Engineer: The target is a Roadblock/LAMTOR2 domain-containing protein from Nitrosopumilales, possibly just one domain of it. The binder is a nanobody, numbered sequentially along its chain.

Target: MKTISLEQSLGISNMCQDILSINPEIHFSCYINRNGRIVESKLCDDGLITDLTSQELEMRYIQCKLQSSMNKEFEDKIGRLDYTLICREYTLEFIFPFYEGVIFVVANKNILLSDTCKKISELLNLFGFDSEVSSFR

Starting nanobody: QVKLQESGGGLVQPGGSLRLSCASSVPIRSFSLMGWYRQAPGKQRELVAGILITGSAFYADSVKGRFTISRDDAKNTVFLQMNSLTTEDTAVYYCNARKYPNLILYDYWGQGTQVTVSS

Computed backbone of the complex, before any changes:
Amino acid sequence: MKTISLEQSLGISNMCQDILSINPEIHFSCYINRNGRIVESKLCDDGLITDLTSQELEMRYIQCKLQSSMNKEFEDKIGRLDYTLICREYTLEFIFPFYEGVIFVVANKNILLSDTCKKISELLNLFGFDSEVSSFR
Amino acid sequence: QVKLQESGGGLVQPGGSLRLSCASSVPIRSFSLMGWYRQAPGKQRELVAGILITGSAFYADSVKGRFTISRDDAKNTVFLQMNSLTTEDTAVYYCNARKYPNLILYDYWGQGTQVTVSS
């Protein structure tokens, strides 16, 4: 497990806030680490009310990390995973690979999907690209 | 030392337009994200508009369709074109620039420029 410094945690927290700023229909963003544990999160002011308990939410975060890991299989043959989209009855969920974990984003369904995903991916590439890939460039 | 200098503020009547400029002492391609924030008296500072190094822009709901953010990398300047101004837009406008080397936030702010919309 990669150790995250306090300064890095604050940076991820601000990045999660920047994700909320991309589109007003985004109401939750967080970083889930390699062990499936939430590290930093931002929720819009209106809040998202969920019927999930704290333990069920922890299981959901683990599932997000595992699903991303499973979907990254065979990237050398079928291409890099950009994100996983889960379309629920009332919400959209996005899982973006990010460092050794994932960025998990929840939004209302009334968004322009391609535009929103493009902006989130661009933001994440700018922040994560330098840190993880610097040794290869 | 990174320095951001705003200009273009002033007094304007409702329905009028202003163009704010934010000049950077360093190339603006060194920042992942630049933007404009504003703070009205007695209120918290709020995001107005942001622009990624890629040129993709996003806006607060209250200004969408009226304001346009843009960047000129050759001039190391970010602009905010403000149209159809209302008294609700009266605030000090701040330029912000951010970069996240190794996931650590480096956050830079200008000193602000006053925009007053008054009949």

What is the site like?

Analyst: It is mostly helical, with charged target residues such as Asp18, Lys118, Lys119 and Glu122 alongside hydrophobic Leu126 and Phe127. All the structures and effects here are computed, judged at a predicted interface rather than measured.

Engineer: What happens with methionine in place of the nanobody's Leu33, in CDR1?

Analyst: Predicted affinity decreases sharply. Leucine rests against the target's Asp18, but with methionine no reliable pose emerges. The longer, more flexible chain may fit poorly there.

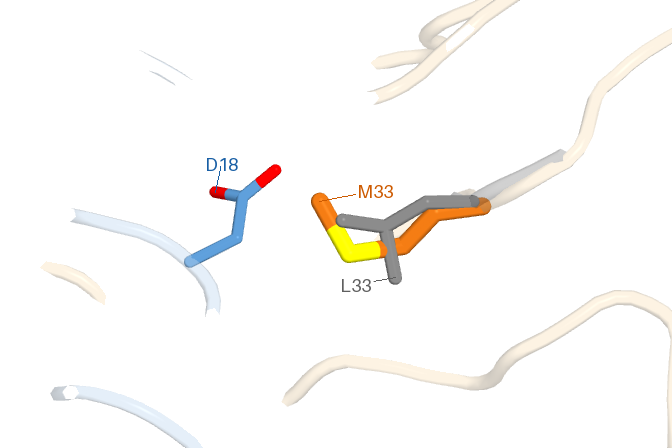
Methionine in place of Leu33, overlaid on the earlier pose near Asp18, with the old side chain gray, the new one orange and target residues blue. The close-ups each come from a single predicted structure, whose polar contacts are dashed; the description keeps to bonds found in a majority of the models.

Engineer: And threonine in place of Ser32, also in CDR1?

Analyst: That is predicted to be beneficial, and it joins the parent sequence. Serine touches the target's Leu126 and Phe127, threonine only Leu126. Its extra methyl may suit this hydrophobic patch, though the contacts alone don't explain the gain.

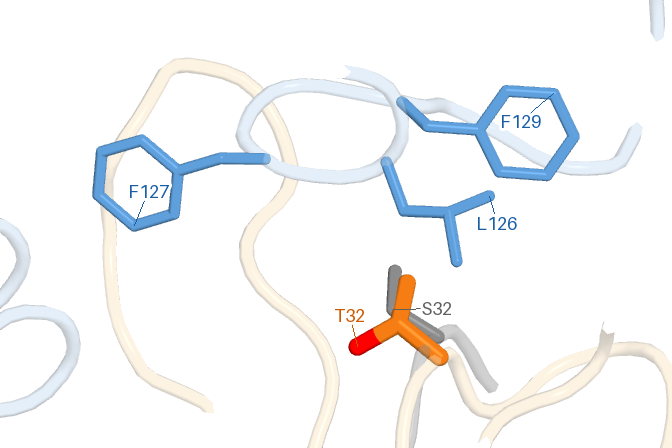
Threonine in place of Ser32, with target Leu126, Phe127 and Phe129.

Engineer: How about leucine in place of Ser30 in CDR1, with glutamine in place of Asn102 and asparagine in place of Ile104 in CDR3?

Analyst: The design is predicted to bind far worse. Position 30 grazes the target's Ser131 either way. Gln102 keeps a backbone hydrogen bond to target Gln8 and adds one to Gly128. Asn104 trades isoleucine's packing against Glu7 and Gln8 for a hydrogen bond to the Gln8 backbone. That lost packing may matter, but no swap is isolated.

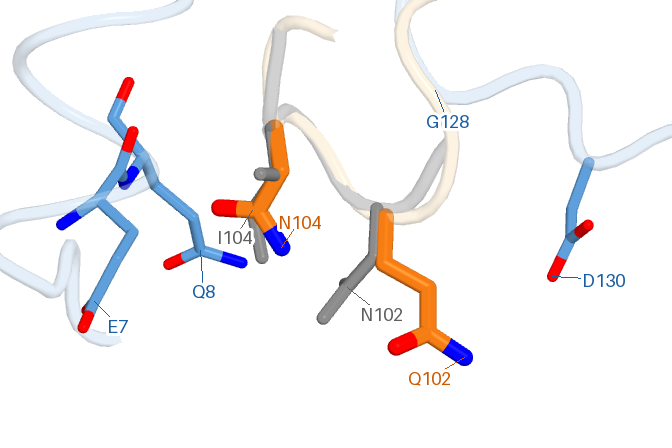
Glutamine in place of Asn102 and asparagine in place of Ile104, with target Glu7, Gln8, Gly128 and Asp130.

Engineer: What does leucine in place of Ser56 do in CDR2?

Analyst: It is predicted to diminish binding. Serine touches the target's Lys119 and hydrogen-bonds to Glu122. Leucine lies against both, plus Lys118, but has no hydroxyl, so it probably covers charged groups without satisfying them.

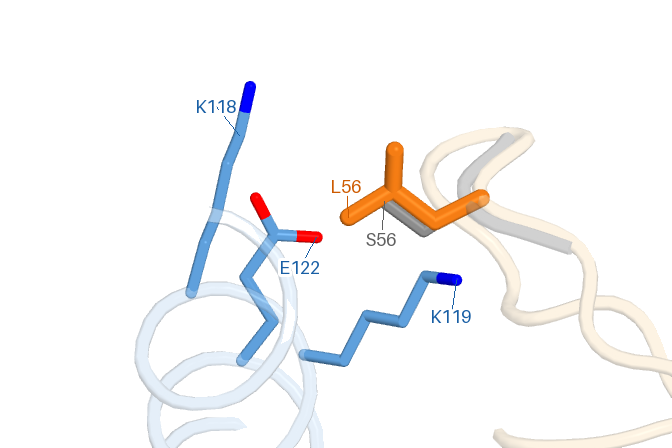
Leucine in place of Ser56, with target Lys118, Lys119 and Glu122.

Engineer: And asparagine in place of Tyr100, in CDR3?

Analyst: Predicted affinity decreases. Tyrosine spans the target's Gly11, Asn14, Met15 and Phe127, with hydrogen bonds to Asp18 and the Gly128 backbone. Asparagine retains only the Phe127 contact, apparently too short to bridge that surface. The nanobody's Ser56 also loses touch with target Lys119.

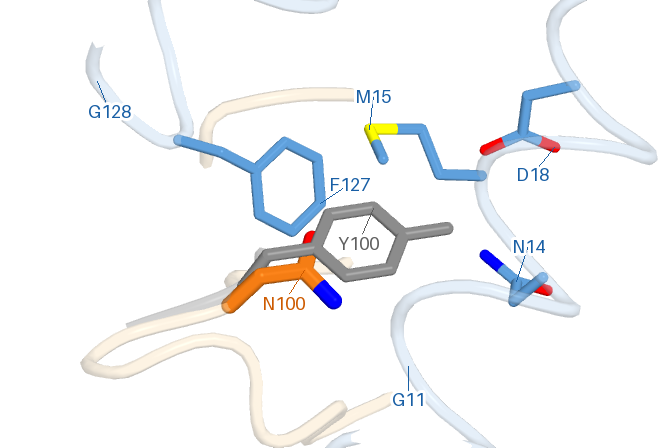
Asparagine in place of Tyr100, with target Gly11, Asn14, Met15, Asp18, Phe127 and Gly128.

Engineer: What about lysine in place of Ser56?

Analyst: It is predicted to be strongly deleterious. Serine's contacts with target Lys119 and Glu122 give way to no dependable pose. Lysine could in principle pair with Glu122, but its length and its charge beside the target's Lys118 and Lys119 may outweigh that.

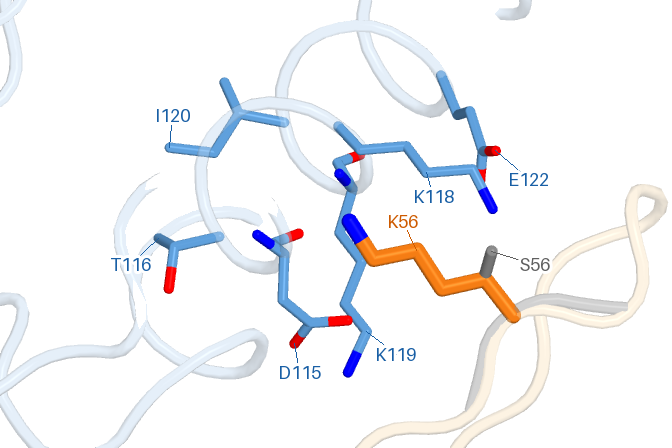
Lysine in place of Ser56, overlaid on the earlier pose near target Lys118, Lys119 and Glu122.

Engineer: Take isoleucine in place of Leu33, with arginine in place of Ile53 and threonine in place of Ala57 in CDR2.

Analyst: Together they are predicted to boost binding, and all three enter the parent sequence. Ile33 keeps the target's Asp18 and adds Leu123, a natural hydrophobic partner. Arg53 leans on target Leu126 as isoleucine does, and Thr57 preserves the backbone hydrogen bond to Lys119. The added packing may help, but the credit belongs to the set.

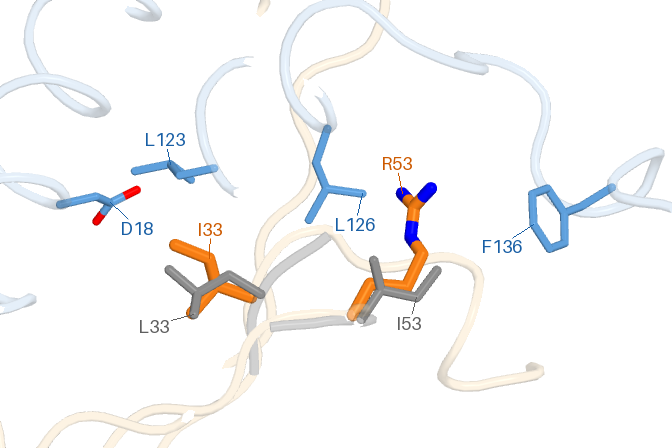
Arginine in place of Ile53 and isoleucine in place of Leu33, with target Asp18, Leu123, Leu126 and Phe136.

Engineer: And tyrosine in place of Ser30, glycine in place of Ser56 and histidine in place of Pro101, in CDR3?

Analyst: This design is predicted to bind worse. Tyr30 and His101 reach the target's Phe136 and Ser134, where the old residues have no steady contact. Gly56, however, gives up serine's hydrogen bonds to target Lys118 and Glu122 and only brushes Lys119. That loss would fit the other swaps at 56, though contacts shift elsewhere too and the cause isn't isolated.

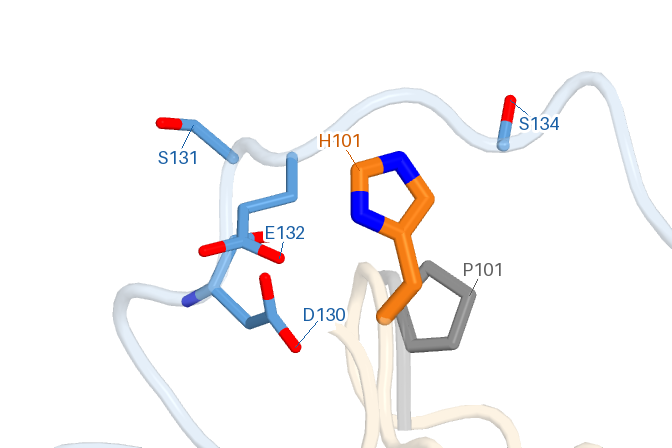
Histidine in place of Pro101, with target Asp130, Ser131, Glu132 and Ser134.

Engineer: What follows from glycine in place of Arg53?

Analyst: The swap is predicted to be neutral, so arginine stays. Contact with target Leu126 nearly vanishes, and the nanobody's Leu52 loses target Leu123, while its Tyr100 and Asn102 gain backbone hydrogen bonds to target Gly128. These changes may cancel, and arginine seems dispensable.

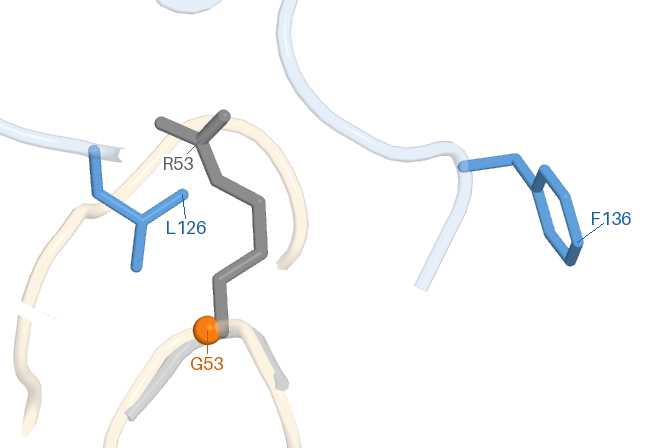
Glycine in place of Arg53, with target Leu126 and Phe136.

Engineer: How does arginine in place of Tyr100 fare?

Analyst: Predicted affinity decreases greatly. Arginine forms a salt bridge with the target's Asp18, hydrogen-bonds to Asn14 and Asp130, and still touches Met15 and Phe127, but loses tyrosine's packing against Gly11 and Asn14. Given the asparagine result, this surface seems to favor a broad, flat ring, even over a charge pair.

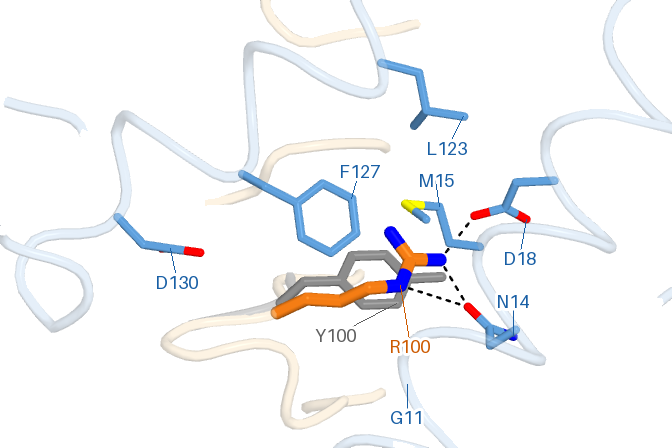
Arginine in place of Tyr100, with target Gly11, Asn14, Met15, Asp18, Phe127 and Asp130.

Engineer: And phenylalanine in place of Ser30?

Analyst: Predicted affinity is essentially unchanged, and serine stays. Neither residue holds a steady contact with the target, so the ring probably has little to offer. The nanobody's Tyr100 drops its hydrogen bond to target Asn14 at no evident cost.

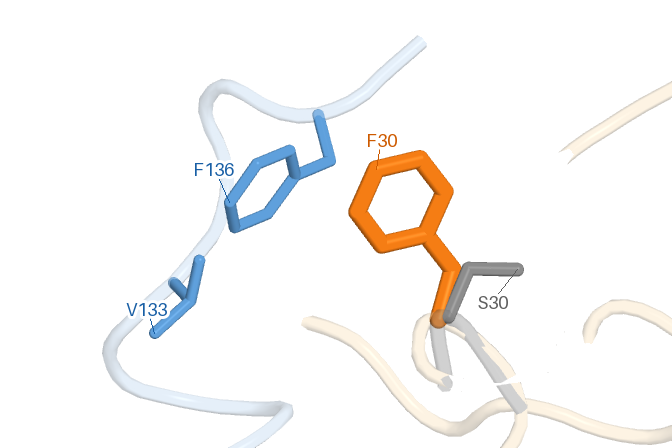
Phenylalanine in place of Ser30, with target Val133 and Phe136.

Engineer: What about phenylalanine in place of Ile33, tyrosine in place of Arg53 and serine in place of Leu103, in CDR3?

Analyst: That combination is predicted to be highly deleterious, leaving no trustworthy pose. In the parent sequence, Ile33 meets the target's Asp18 and Leu123, Arg53 meets Leu126, and Leu103 nestles against Gln8, Phe98 and Tyr99. The rings might crowd the interface, or serine might leave an aromatic patch bare. These effects can't be separated.

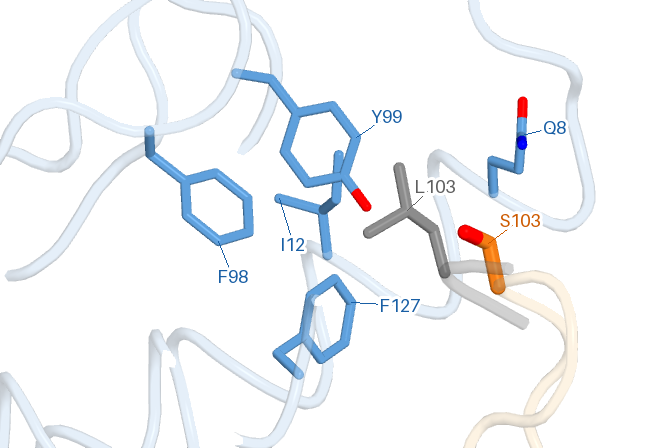
Serine in place of Leu103, overlaid on the earlier pose near target Gln8, Ile12, Phe98, Tyr99 and Phe127.

Engineer: And lysine in place of Thr54 in CDR2, with threonine in place of Asn102 and glycine in place of Leu105 in CDR3?

Analyst: They are predicted to diminish binding severely, and the placement becomes uncertain. Thr54 normally hydrogen-bonds to target Glu122 and touches Leu126, Asn102 bonds through its backbone to Gln8, and Leu105 covers Asn14. Losing a compact hydroxyl or leucine's bulk could hurt, but neither is tested alone.

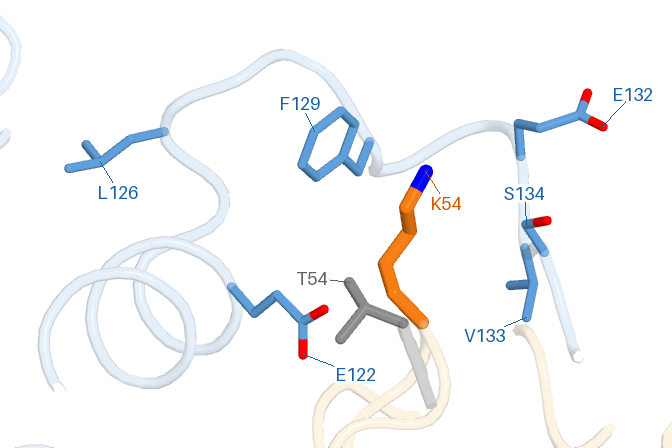
Lysine in place of Thr54, with target Glu122, Leu126 and Phe129.

Engineer: What does lysine in place of Pro101 do?

Analyst: It is predicted to bind better and is carried into the parent sequence. Proline has no steady contact, and lysine only skims the target's Asp130. Nearby, the nanobody's Arg98 gains packing against target Asp18, and its Tyr100 exchanges a hydrogen bond to Asn14 for bonds to the backbone of Asn14 and Met15. Its Leu52 loses target Leu123. A freer loop or favorable charge may explain the gain.

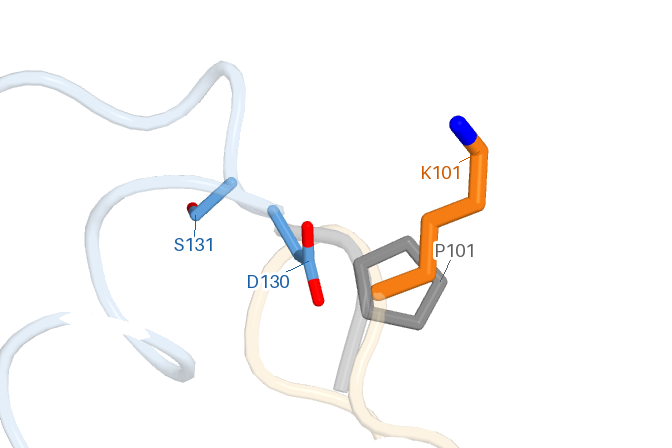
Lysine in place of Pro101, with target Asp130 and Ser131.

Engineer: And proline in place of Ile104?

Analyst: Predicted affinity decreases steeply. Proline keeps the target's Glu7 but loses Gln8, and the pose shifts. The nanobody's Leu103 parts from target Val133 and Phe136, and its Thr54 from Leu126. Proline's constrained backbone plausibly distorts the loop.

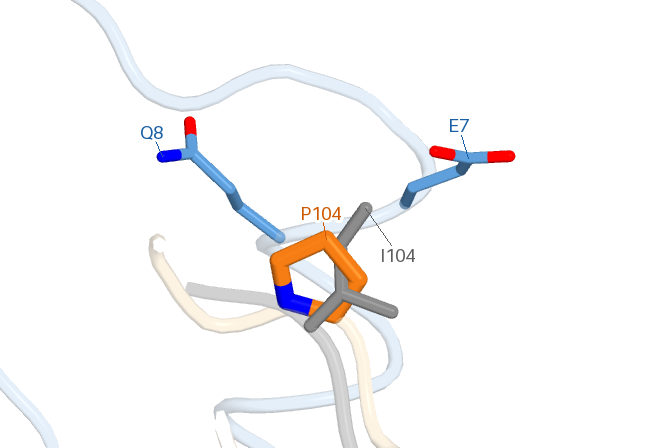
Proline in place of Ile104, with target Glu7 and Gln8.

Engineer: Which design comes out best overall?

Analyst: The one carrying Thr32, Ile33, Arg53, Thr57 and Lys101. It is predicted to bind far better than the start, with a confidently modelled interface.

Its sequence: QVKLQESGGGLVQPGGSLRLSCASSVPIRSFTIMGWYRQAPGKQRELVAGILRTGSTFYADSVKGRFTISRDDAKNTVFLQMNSLTTEDTAVYYCNARKYKNLILYDYWGQGTQVTVSS

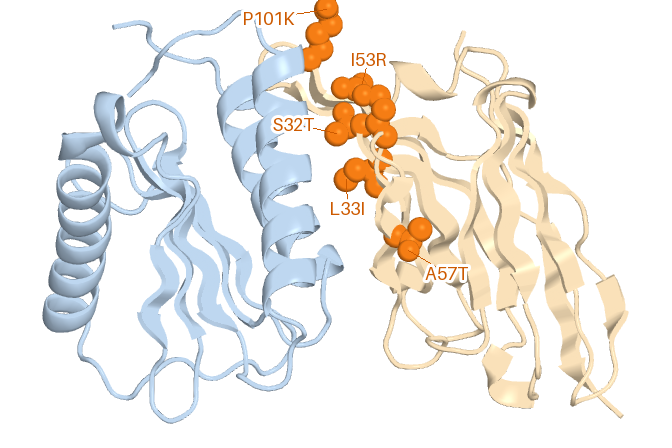
The final complex, with the target pale blue, the nanobody pale orange and the changed side chains as orange spheres.

Engineer: So what does this target want from a binder?

Analyst: In CDR3, the predictions favor tyrosine at 100, stretching from the target's Gly11 to Phe127 and bonding to Asp18, which also pairs with the nanobody's Arg98. The best design has lysine at 101 and hydrophobic side chains at 103 to 105, with Leu103 against the target's aromatics and Ile104 against Glu7 and Gln8.

In CDR2, they favor a small hydroxyl at 56, which joins Thr54 in bonding to target Glu122. In CDR1, threonine suits 32, beside target Leu126, and a branched aliphatic residue suits 33. Positions 30 and 53 appear more tolerant.

They disfavor methionine at 33, leucine or lysine at 56, asparagine or arginine at 100, and proline at 104. Here, an extra contact or salt bridge is no guarantee of better predicted binding.